The starting design is an antibody Fv that sits against an isochorismatase family protein from Anaerococcus. Nothing here rests on measurement: every structure and every effect on binding is predicted.

Target: MEREIGSFFIEGYNFNKKTYDNKDNTLLLVIDLQEKLMPAIYESDKIIKNSACLLKVFEMYGIKKIATEQYPKGLGQSVDEIKENLDDENIFSKTSFDAITDEVSSYLKENKITNVIITGAETHICVYQTVRRLLFEGYKVFVVEDAVSSFNEKQKSLGLKAMSDMGASLVNTEMLMFDLASDAKDENFKEISKMVKNLRK

Starting design: VH: EVQLVQSGAEVKKPGASVKVSCKASGYNFSKYIMHWVRQAPGQGLEWIGYIFHIYRVKTYARKFQGRVTMTADTSTSTVYMELSSLRSEDTAVYYCARAGETFEGAFAYWGQGTLVTVSS VL: DVQVTQSPSSLSASVGDRVTITCRSSQSLKDRKGKNDLSWYLHKPGKAPQLLIYEASKRASGVPDRFSGSGSGTDFTLTISSLQPEDFATYYCQQNEYVDRTFGQGTKVEIK

The predicted pose of the binder on its target:
């Protein structure tokens, strides 16, 4: 098994830049970016923008993507920026904080997912519990730190530290975008670079 | 057993504010949305809004925007609804309500109601 | 905003009568799982409202068999098959699909 962050301790590591040779086993999971929740979330515009960007980039590379919604009848549907980048059948409702419901678990198994990339809210609640569950079940988990948040910075920071201590890899949006477009010869490199410039504005 | 117990009746003058409480018991208070509904004399049931405390989310019907504020006290498992700039039309019985776990969205549990009278 | 309209606004009936009340929503109340999120309540003066029907057609616990709900999407019906003395009350439909839990204006069922 290959690691995306250099560590030889846990498993064998191959430096042949095969990080995204596992694209078919990688999933972007967007947790609870919902209409009524987002006004209460620290840096909500930023994490929506970054999550939507990753959804578009993952589409360009054929990488699977799903979203969850907590109590959509109470917190609203996913915000338009997220919803417009997903098929409706790939948006799952839940009442649990942990996003790994029976439906999501079935999706992971049927699609032979081994690597999960996480965006969403709240970092210290639904994100944290989901990451804890995924790590316990043996998934490789990447948390996009500039695409997750909580109602304040302190709770976001605590959640990130806890998940990192449990073995999740903390990455940011640009790291993932350039891992995918890792060579200037990549056919999508020019478009990815434009998207990065737009995120930086 | 789920119970919702509201504060007692209030009499207020036009322009004042009223704060009605709803104490919850028998369930994990922070996991559920608390709704508020009223009925004025001769009128139907009217949804006012809700508070989803754990998410710090509050949603108010358009008619009440700017006049209603909902808060919660987790240490006492109590939700408050405050209505300001009272008018005679605000005379009503005010209810708190909660959905059941098997009745997603539907209000299975109701408080006993609080009569608020606004008169000059 | 989702609008919900009941018909009729009132009716007179005798014990034993079959009563039908309709409810229309300005938007579909079908959720992502195909459930119709429409509820019916009974309300008497001096008492809290009582849930009768949820998900358009399911009876709440303890609700007699004479109460039934039907409908899908935007059009729904509450039927009381044989009206009893305790059924003289005001009935409300409510949409539960959208965050702003809109009630219909009510249907008062009065003794003839």
């Amino acid at each position: 098994m290959e690691r995306e962050i250099g560590s030889f301790f846990i498993e064998g590591y191959n430096f042949n830049k095969k990080t995204y040779d596992n694209k078919d086993n990688t999933l972007l999971l967007v947790i609870d970016l919902q209409e009524k929740l987002m006004p209460a979330i620290y840096e909500s515009d930023k994490i929506i923008k970054n999550s939507a960007c990753l959804l578009k980039v993952f589409e360009m590379y054929g990488i699977k993507k799903i979203a969850t919604e907590q109590y959509p009848k109470g917190l609203g549907q996913s915000v338009d920026e997220i919803k417009e980048n997903l098929d409706d059948e790939n948006i799952f409702s839940k009442t649990s904080f942990d996003a790994i419901t029976d439906e999501v678990s079935s999706y992971l198994k049927e699609n032979k997912i081994t690597n999960v990339i996480i965006t969403g809210a709240e970092t210290h609640i639904c994100v944290y519990q989901t990451v804890r569950r995924l790590l316990f079940e043996g998934y490789k988990v990447f948390v996009v730190e500039d695409a997750v948040s909580s109602f304040n910075e302190k709770q976001k920071s605590l959640g990130l530290k806890a998940m990192s201590d449990m073995g999740a890899s903390l990455v940011n949006t640009e790291m993932l975008m350039f891992d995918l477009a890792s060579d200037a010869k990549d056919e999508n490199f020019k478009e990815i670079s434009k998207m990065v410039k737009n995120l930086r504005k | 057993e789920v119970q919702l117990v509201q504060s007692g009746a209030e009499v207020k003058k036009p322009g004042a504010s009223v704060k009605v409480s709803c104490k919850a018991s028998g369930y994990n208070f922070s996991k559920y949305i608390m709704h508020w509904v009223r009925q004025a004399p001769g009128q139907g049931l009217e949804w006012i809004g809700y508070i989803f405390h754990i998410y710090r989310v509050k949603t108010y019907a358009r008619k009440f925007q700017g006049r209603v504020t909902m808060t919660a006290d987790t240490s006492t498992s109590t939700v408050y609804m405050e209505l300001s700039s009272l008018r005679s039309e605000d005379t009503a019985v005010y209810y708190c309500a909660r959905a059941g776990e098997t009745f997603e969205g539907a209000f299975a549990y109701w408080g006993q109601g609080t009569l608020v009278t606004v008169s000059s | 905003d989702v609008q919900v309209t009941q018909s009729p606004s009132s009716l007179s009936a005798s014990v034993g009568d079959r009563v039908t009340i309709t409810c229309r929503s300005s938007q579909s109340l079908k959720d992502r799982k195909g459930k119709n999120d429409l509820s019916w309540y009974l309300h008497k003066p001096g008492k809290a409202p009582q849930l009768l029907i949820y998900e358009a057609s399911k009876r709440a616990s303890g609700v007699p068999d004479r109460f039934s709900g039907s409908g899908s999407g935007t059009d729904f019906t509450l039927t009381i098959s044989s009206l009893q003395p305790e059924d003289f009350a005001t009935y409300y439909c409510q949409q539960n699909e959208y965050v702003d839990r809109t009630f219909g204006q009510g249907t008062k069922v009065e003794i003839k």

Numbering is sequential along each chain. Binder residues are marked VH or VL, and unmarked residues belong to the target. CDR-H2 lies across a largely hydrophobic surface that includes Leu37, Tyr71, Leu75 and Phe97. VL Asp31, VL Asp37 and VL Glu97 form salt bridges with Lys73, while VL Arg32 pairs with Glu69 and Asp88.

The first variant changes VH Glu104 to Ser in CDR-H3, where the glutamate only grazes Lys73. With this edit, the predicted interaction is undisturbed, and the starting design remains the current lead. Serine is just as marginal a contact, suggesting that the charge contributes little.

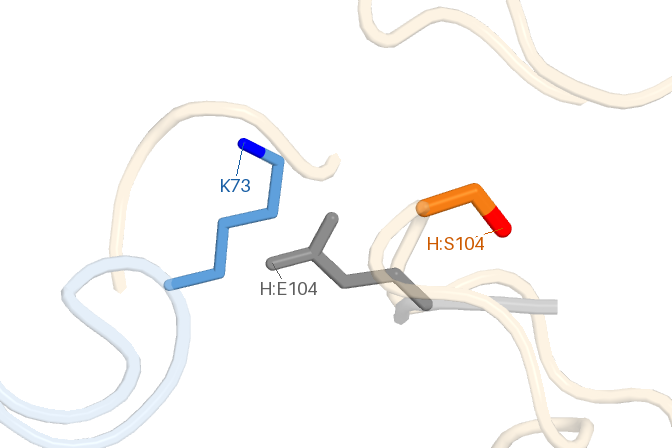
VH Glu104 to Ser beside Lys73, with the old side chain gray, the new one orange and the target's residues blue. Dashes in these pictures mark polar contacts in a single prediction; the discussion ignores those that don't recur across predictions.

Next comes VH Tyr55 to Trp in CDR-H2, where the tyrosine rests against Leu37, Gln70, Leu75 and Phe97. Per the model, binding moves upward, and this variant becomes the current lead. Tryptophan keeps those partners and reaches Ile125, although VH Ile54 eases away from Phe97. The larger ring probably covers the hydrophobic surface more fully.

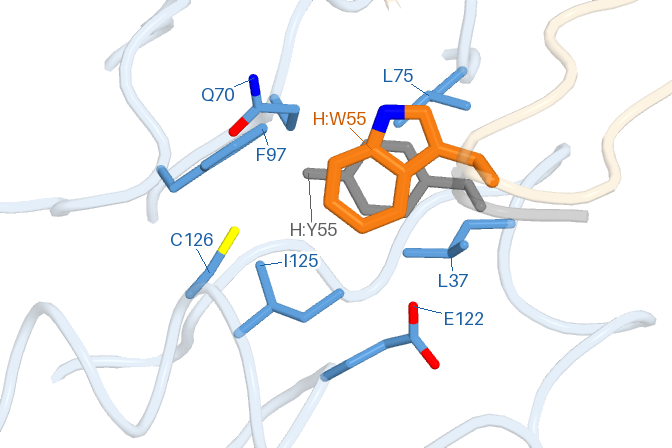
VH Tyr55 to Trp among Leu37, Gln70, Leu75, Phe97 and Ile125.

The third variant combines VH Thr102 to Pro, VH Phe103 to Tyr and VL Glu97 to Val. Neither CDR-H3 residue has a steady contact, while the CDR-L3 glutamate pairs with Lys73. If these edits are made, binding is expected to be poorer, so they are dropped. The new VH residues find no partner, the salt bridge goes, and packing is lost between VH Tyr50 and Gly74 and between VL Arg101 and Lys73. The grip on this target loop may loosen, but no single edit can be blamed.

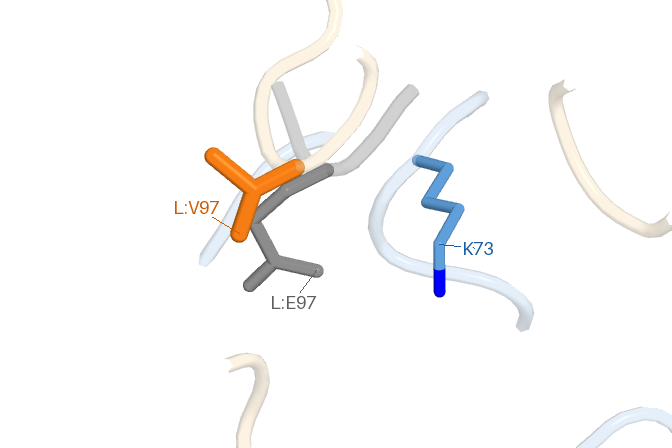
VL Glu97 to Val beside Lys73.

VH Gly105 to Pro alters a CDR-H3 residue that brushes Tyr71. The edit makes computed binding no different and is set aside. Proline and VL Asp31 both settle against Lys73, gains perhaps offset by VH Tyr50 losing its packing with Gly74.

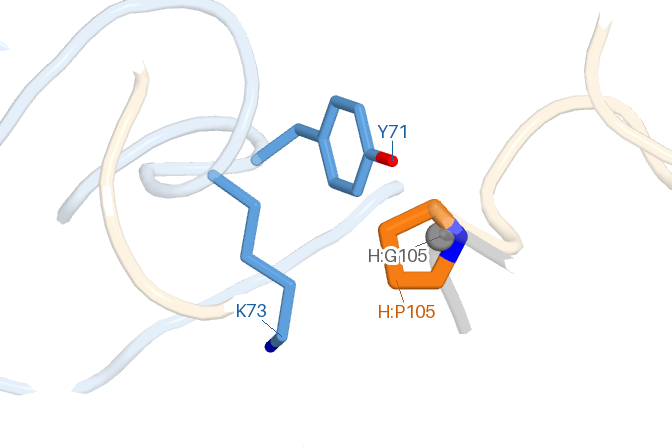
VH Gly105 to Pro near Tyr71 and Lys73.

Another variant joins VH Lys31 to Asn with VH Glu104 to Ser and VH Gly105 to Pro. The CDR-H1 lysine has no steady partner, the glutamate skims Tyr71 and Lys73, and the glycine skims Tyr71. The modelled interaction is undisturbed by these edits, and the current lead stands. Proline again meets Lys73, serine only brushes Tyr71 and asparagine stays free, so these edits appear peripheral.

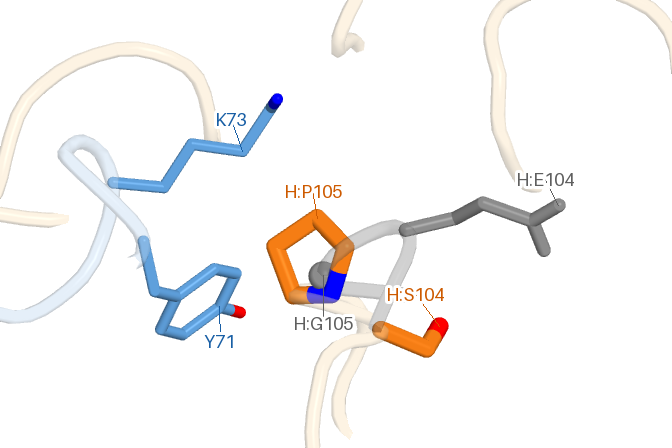
VH Gly105 to Pro and VH Glu104 to Ser near Tyr71 and Lys73.

VL Arg101 to Lys replaces a CDR-L3 residue that lies against Lys73 and hydrogen-bonds to its backbone. Per the model, binding moves neither up nor down, and arginine stays. Lysine gives up the packing but keeps the hydrogen bond, which may be the more useful contact.

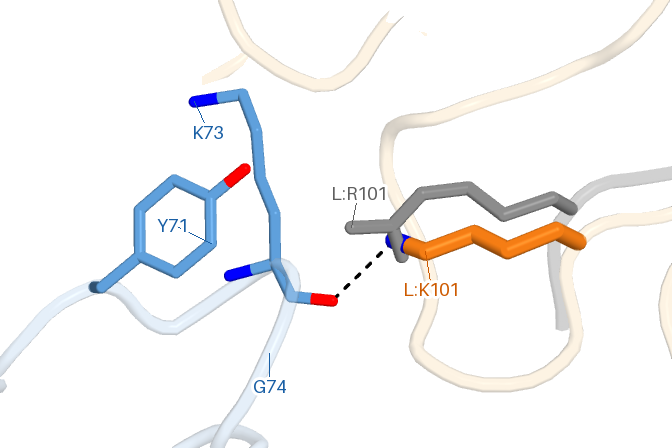
VL Arg101 to Lys with Tyr71, Lys73 and Gly74.

The seventh variant carries VH Trp55 to Arg, VH Val57 to Asn and VL Asn96 to Tyr. The tryptophan covers the hydrophobic surface, the valine contacts Lys36 and Leu75, and the CDR-L3 asparagine hardly reaches Lys73. If these edits are made, binding is predicted to be far poorer, and they are discarded. The model cannot place this variant reliably, so its contacts are unknown. Putting charged and polar groups against nonpolar side chains is a plausible cause.

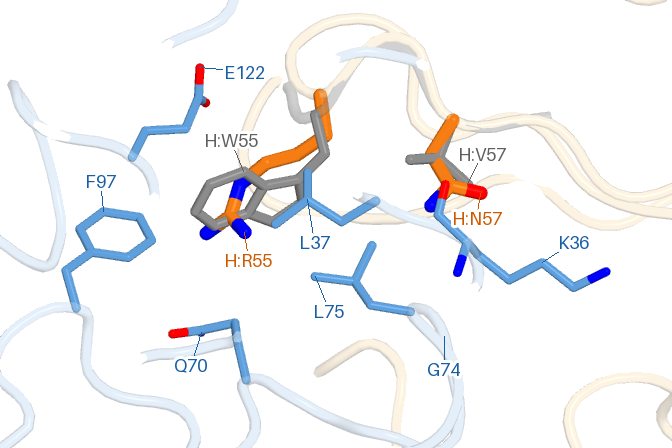
VH Trp55 to Arg and VH Val57 to Asn, laid onto the earlier design's pose near Lys36, Leu37, Leu75 and Phe97.

VL Glu97 to Gln takes the charge off one of the salt-bridge partners of Lys73. This makes predicted binding no different, and glutamate is retained. Glutamine makes only glancing contact, so the bridge looks dispensable, and its loss alone is unlikely to explain the third variant.

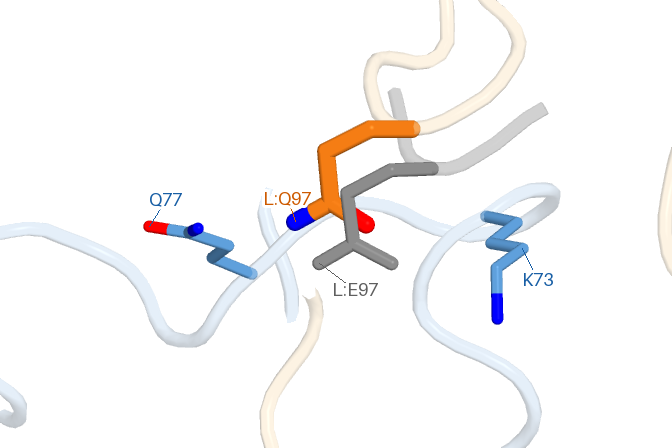
VL Glu97 to Gln near Lys73 and Gln77.

VH Ile54 to Phe comes together with VH Glu104 to Ser and VH Gly105 to Pro. The CDR-H2 isoleucine only just reaches Phe97, while the glutamate brushes Tyr71 and Lys73 and the glycine brushes Tyr71. Due to these edits, the predicted interaction is reinforced, and all three enter the current lead. Phenylalanine lies against Phe97 and Ile125 and proline against Lys73, though VH Tyr50 and VH Phe52 shed some packing. Both CDR-H3 edits were in the neutral fifth variant, which points to the new aromatic ring, although it is not tested alone.

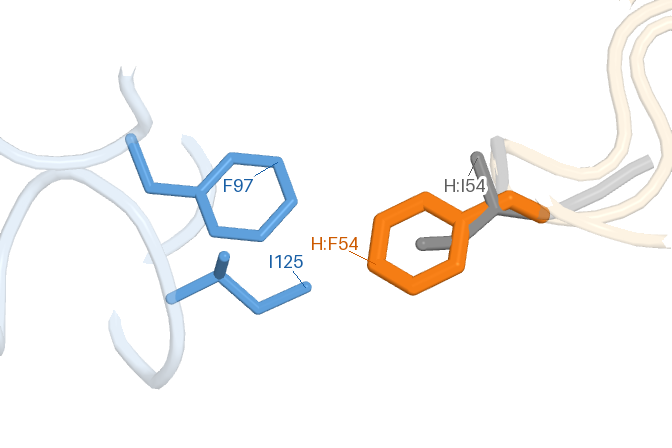
VH Ile54 to Phe with Phe97 and Ile125.

The tenth variant makes VH Phe103 to Trp, VL Asp31 to Asn and VL Arg101 to Asn. The phenylalanine now contacts Thr95, the CDR-L1 aspartate pairs with Lys73, and the arginine holds that lysine's backbone. Per the model, binding moves downward, so the current lead is kept. Tryptophan adds Tyr71, but the salt bridge and backbone hydrogen bond both disappear. Those polar losses probably outweigh the added packing.

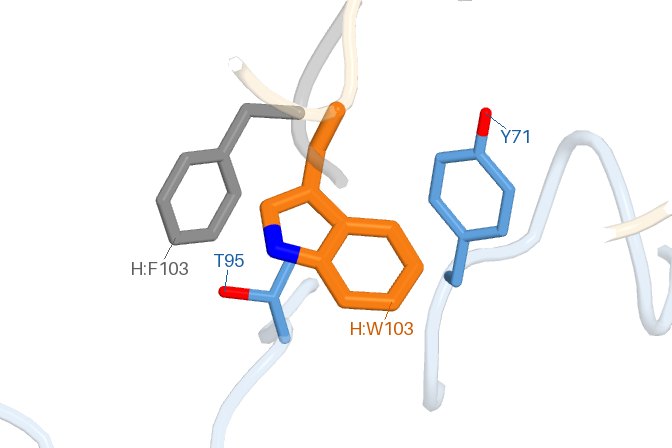
VH Phe103 to Trp with Tyr71 and Thr95.

VH Tyr50 to Thr, VH Phe52 to Ser and VL Tyr98 to Gln follow as a set. In CDR-H2, the tyrosine hydrogen-bonds to the Gly74 backbone and the phenylalanine leans on Leu75, while VL Tyr98 skirts Lys73 and Gln77. With these edits, binding is expected to be far poorer, and none is kept. Neither small VH side chain holds a contact, VH Trp55 loses its packing against Glu122, and glutamine only grazes Lys73. The two VH rings may both grip the target and brace their loop.

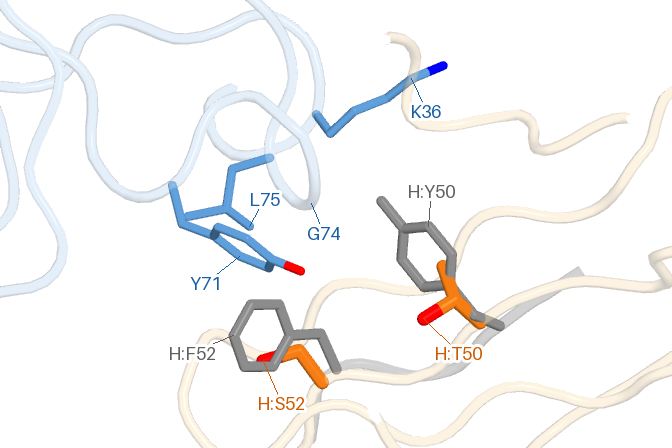
VH Tyr50 to Thr and VH Phe52 to Ser near Lys36, Tyr71, Gly74 and Leu75.

VL Asn96 to Gln lengthens a side chain in faint contact with Lys73. It makes modelled binding no different and is not adopted. VH Tyr50 and VH Phe52 regain packing with Gly74, but the glutamine still scarcely touches Lys73, so its extra length seems to add little.

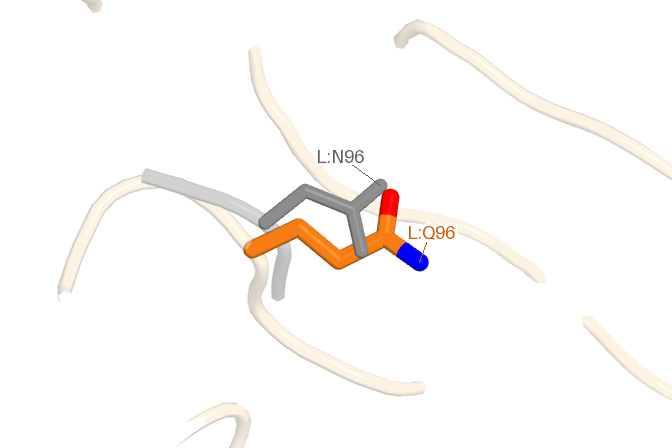
VL Asn96 to Gln, with no target residue close enough to be drawn.

The next variant has VH Ile33 to Leu, VH Arg56 to Gly and VL Arg101 to Lys, at residues contacting Tyr71, Phe151 and Lys73 respectively. Due to these edits, the computed interaction is severely undermined, and they are left behind. Leucine keeps Tyr71 and lysine keeps the backbone hydrogen bond, but glycine loses Phe151 and merely brushes Ala40. The VL edit was neutral earlier, so suspicion falls on the glycine, which may also make CDR-H2 more flexible, though the CDR-H1 leucine is not cleared.

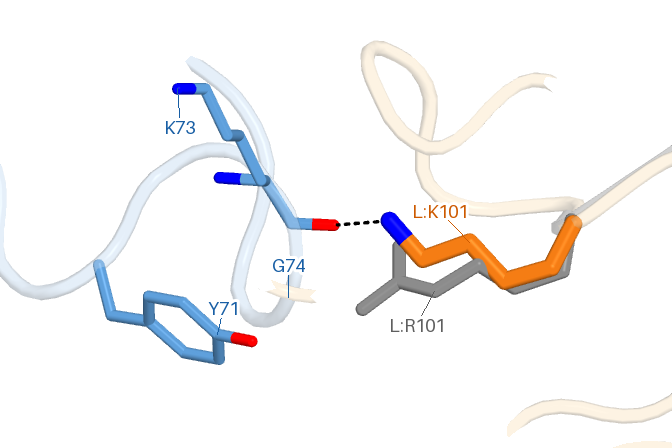
VL Arg101 to Lys near Tyr71, Lys73 and Gly74.

VL Glu97 to Gln is then applied to the current lead, where the glutamate now touches Lys73 only lightly. Per the model, binding moves neither up nor down, and the edit is not kept. Glutamine is equally peripheral, and added packing of VH Tyr50 with Gly74 and VL Arg32 with Ser93 brings no evident benefit.

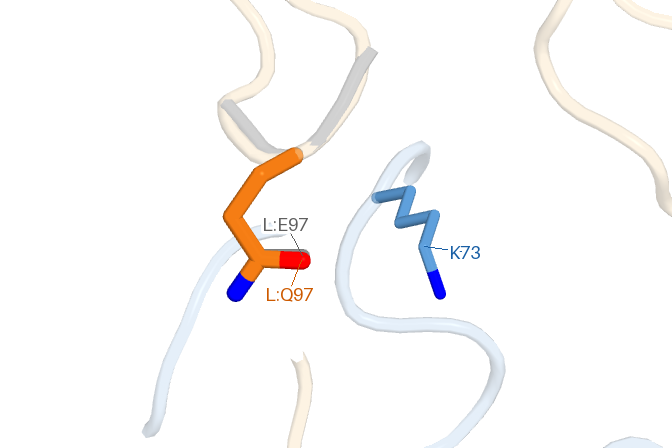
VL Glu97 to Gln beside Lys73.

The best design overall is the ninth variant, carrying VH Ile54 to Phe, VH Tyr55 to Trp, VH Glu104 to Ser and VH Gly105 to Pro. Its interface is modelled with confidence, and it is predicted to bind far better than the start.

Final design: VH: EVQLVQSGAEVKKPGASVKVSCKASGYNFSKYIMHWVRQAPGQGLEWIGYIFHFWRVKTYARKFQGRVTMTADTSTSTVYMELSSLRSEDTAVYYCARAGETFSPAFAYWGQGTLVTVSS VL: DVQVTQSPSSLSASVGDRVTITCRSSQSLKDRKGKNDLSWYLHKPGKAPQLLIYEASKRASGVPDRFSGSGSGTDFTLTISSLQPEDFATYYCQQNEYVDRTFGQGTKVEIK

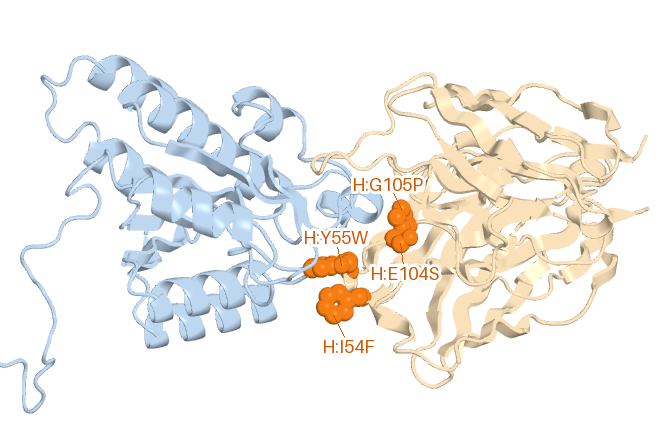
The whole final complex, with the target pale blue, the binder pale orange and side chains that differ from the start as orange spheres.

The predictions favor large aromatics at VH 54 and VH 55, covering Phe97, Ile125 and the nearby leucines. They also favor keeping VH Tyr50, VH Phe52, VH Arg56 and a nonpolar VH 57, although that evidence comes from combined edits. Around Lys73, the favored arrangement has acidic VL Asp31 and a long hydrogen-bond donor, Arg or Lys, at VL 101. VL Arg32 and VL Asp37 keep their salt bridges but are untested, while VL 96, VL 97, VH 104 and VH 105 tolerate the single edits tried. The predictions argue against small or polar replacements on the hydrophobic face of CDR-H2, and against removing the VL Asp31 salt bridge and the VL 101 hydrogen bond together.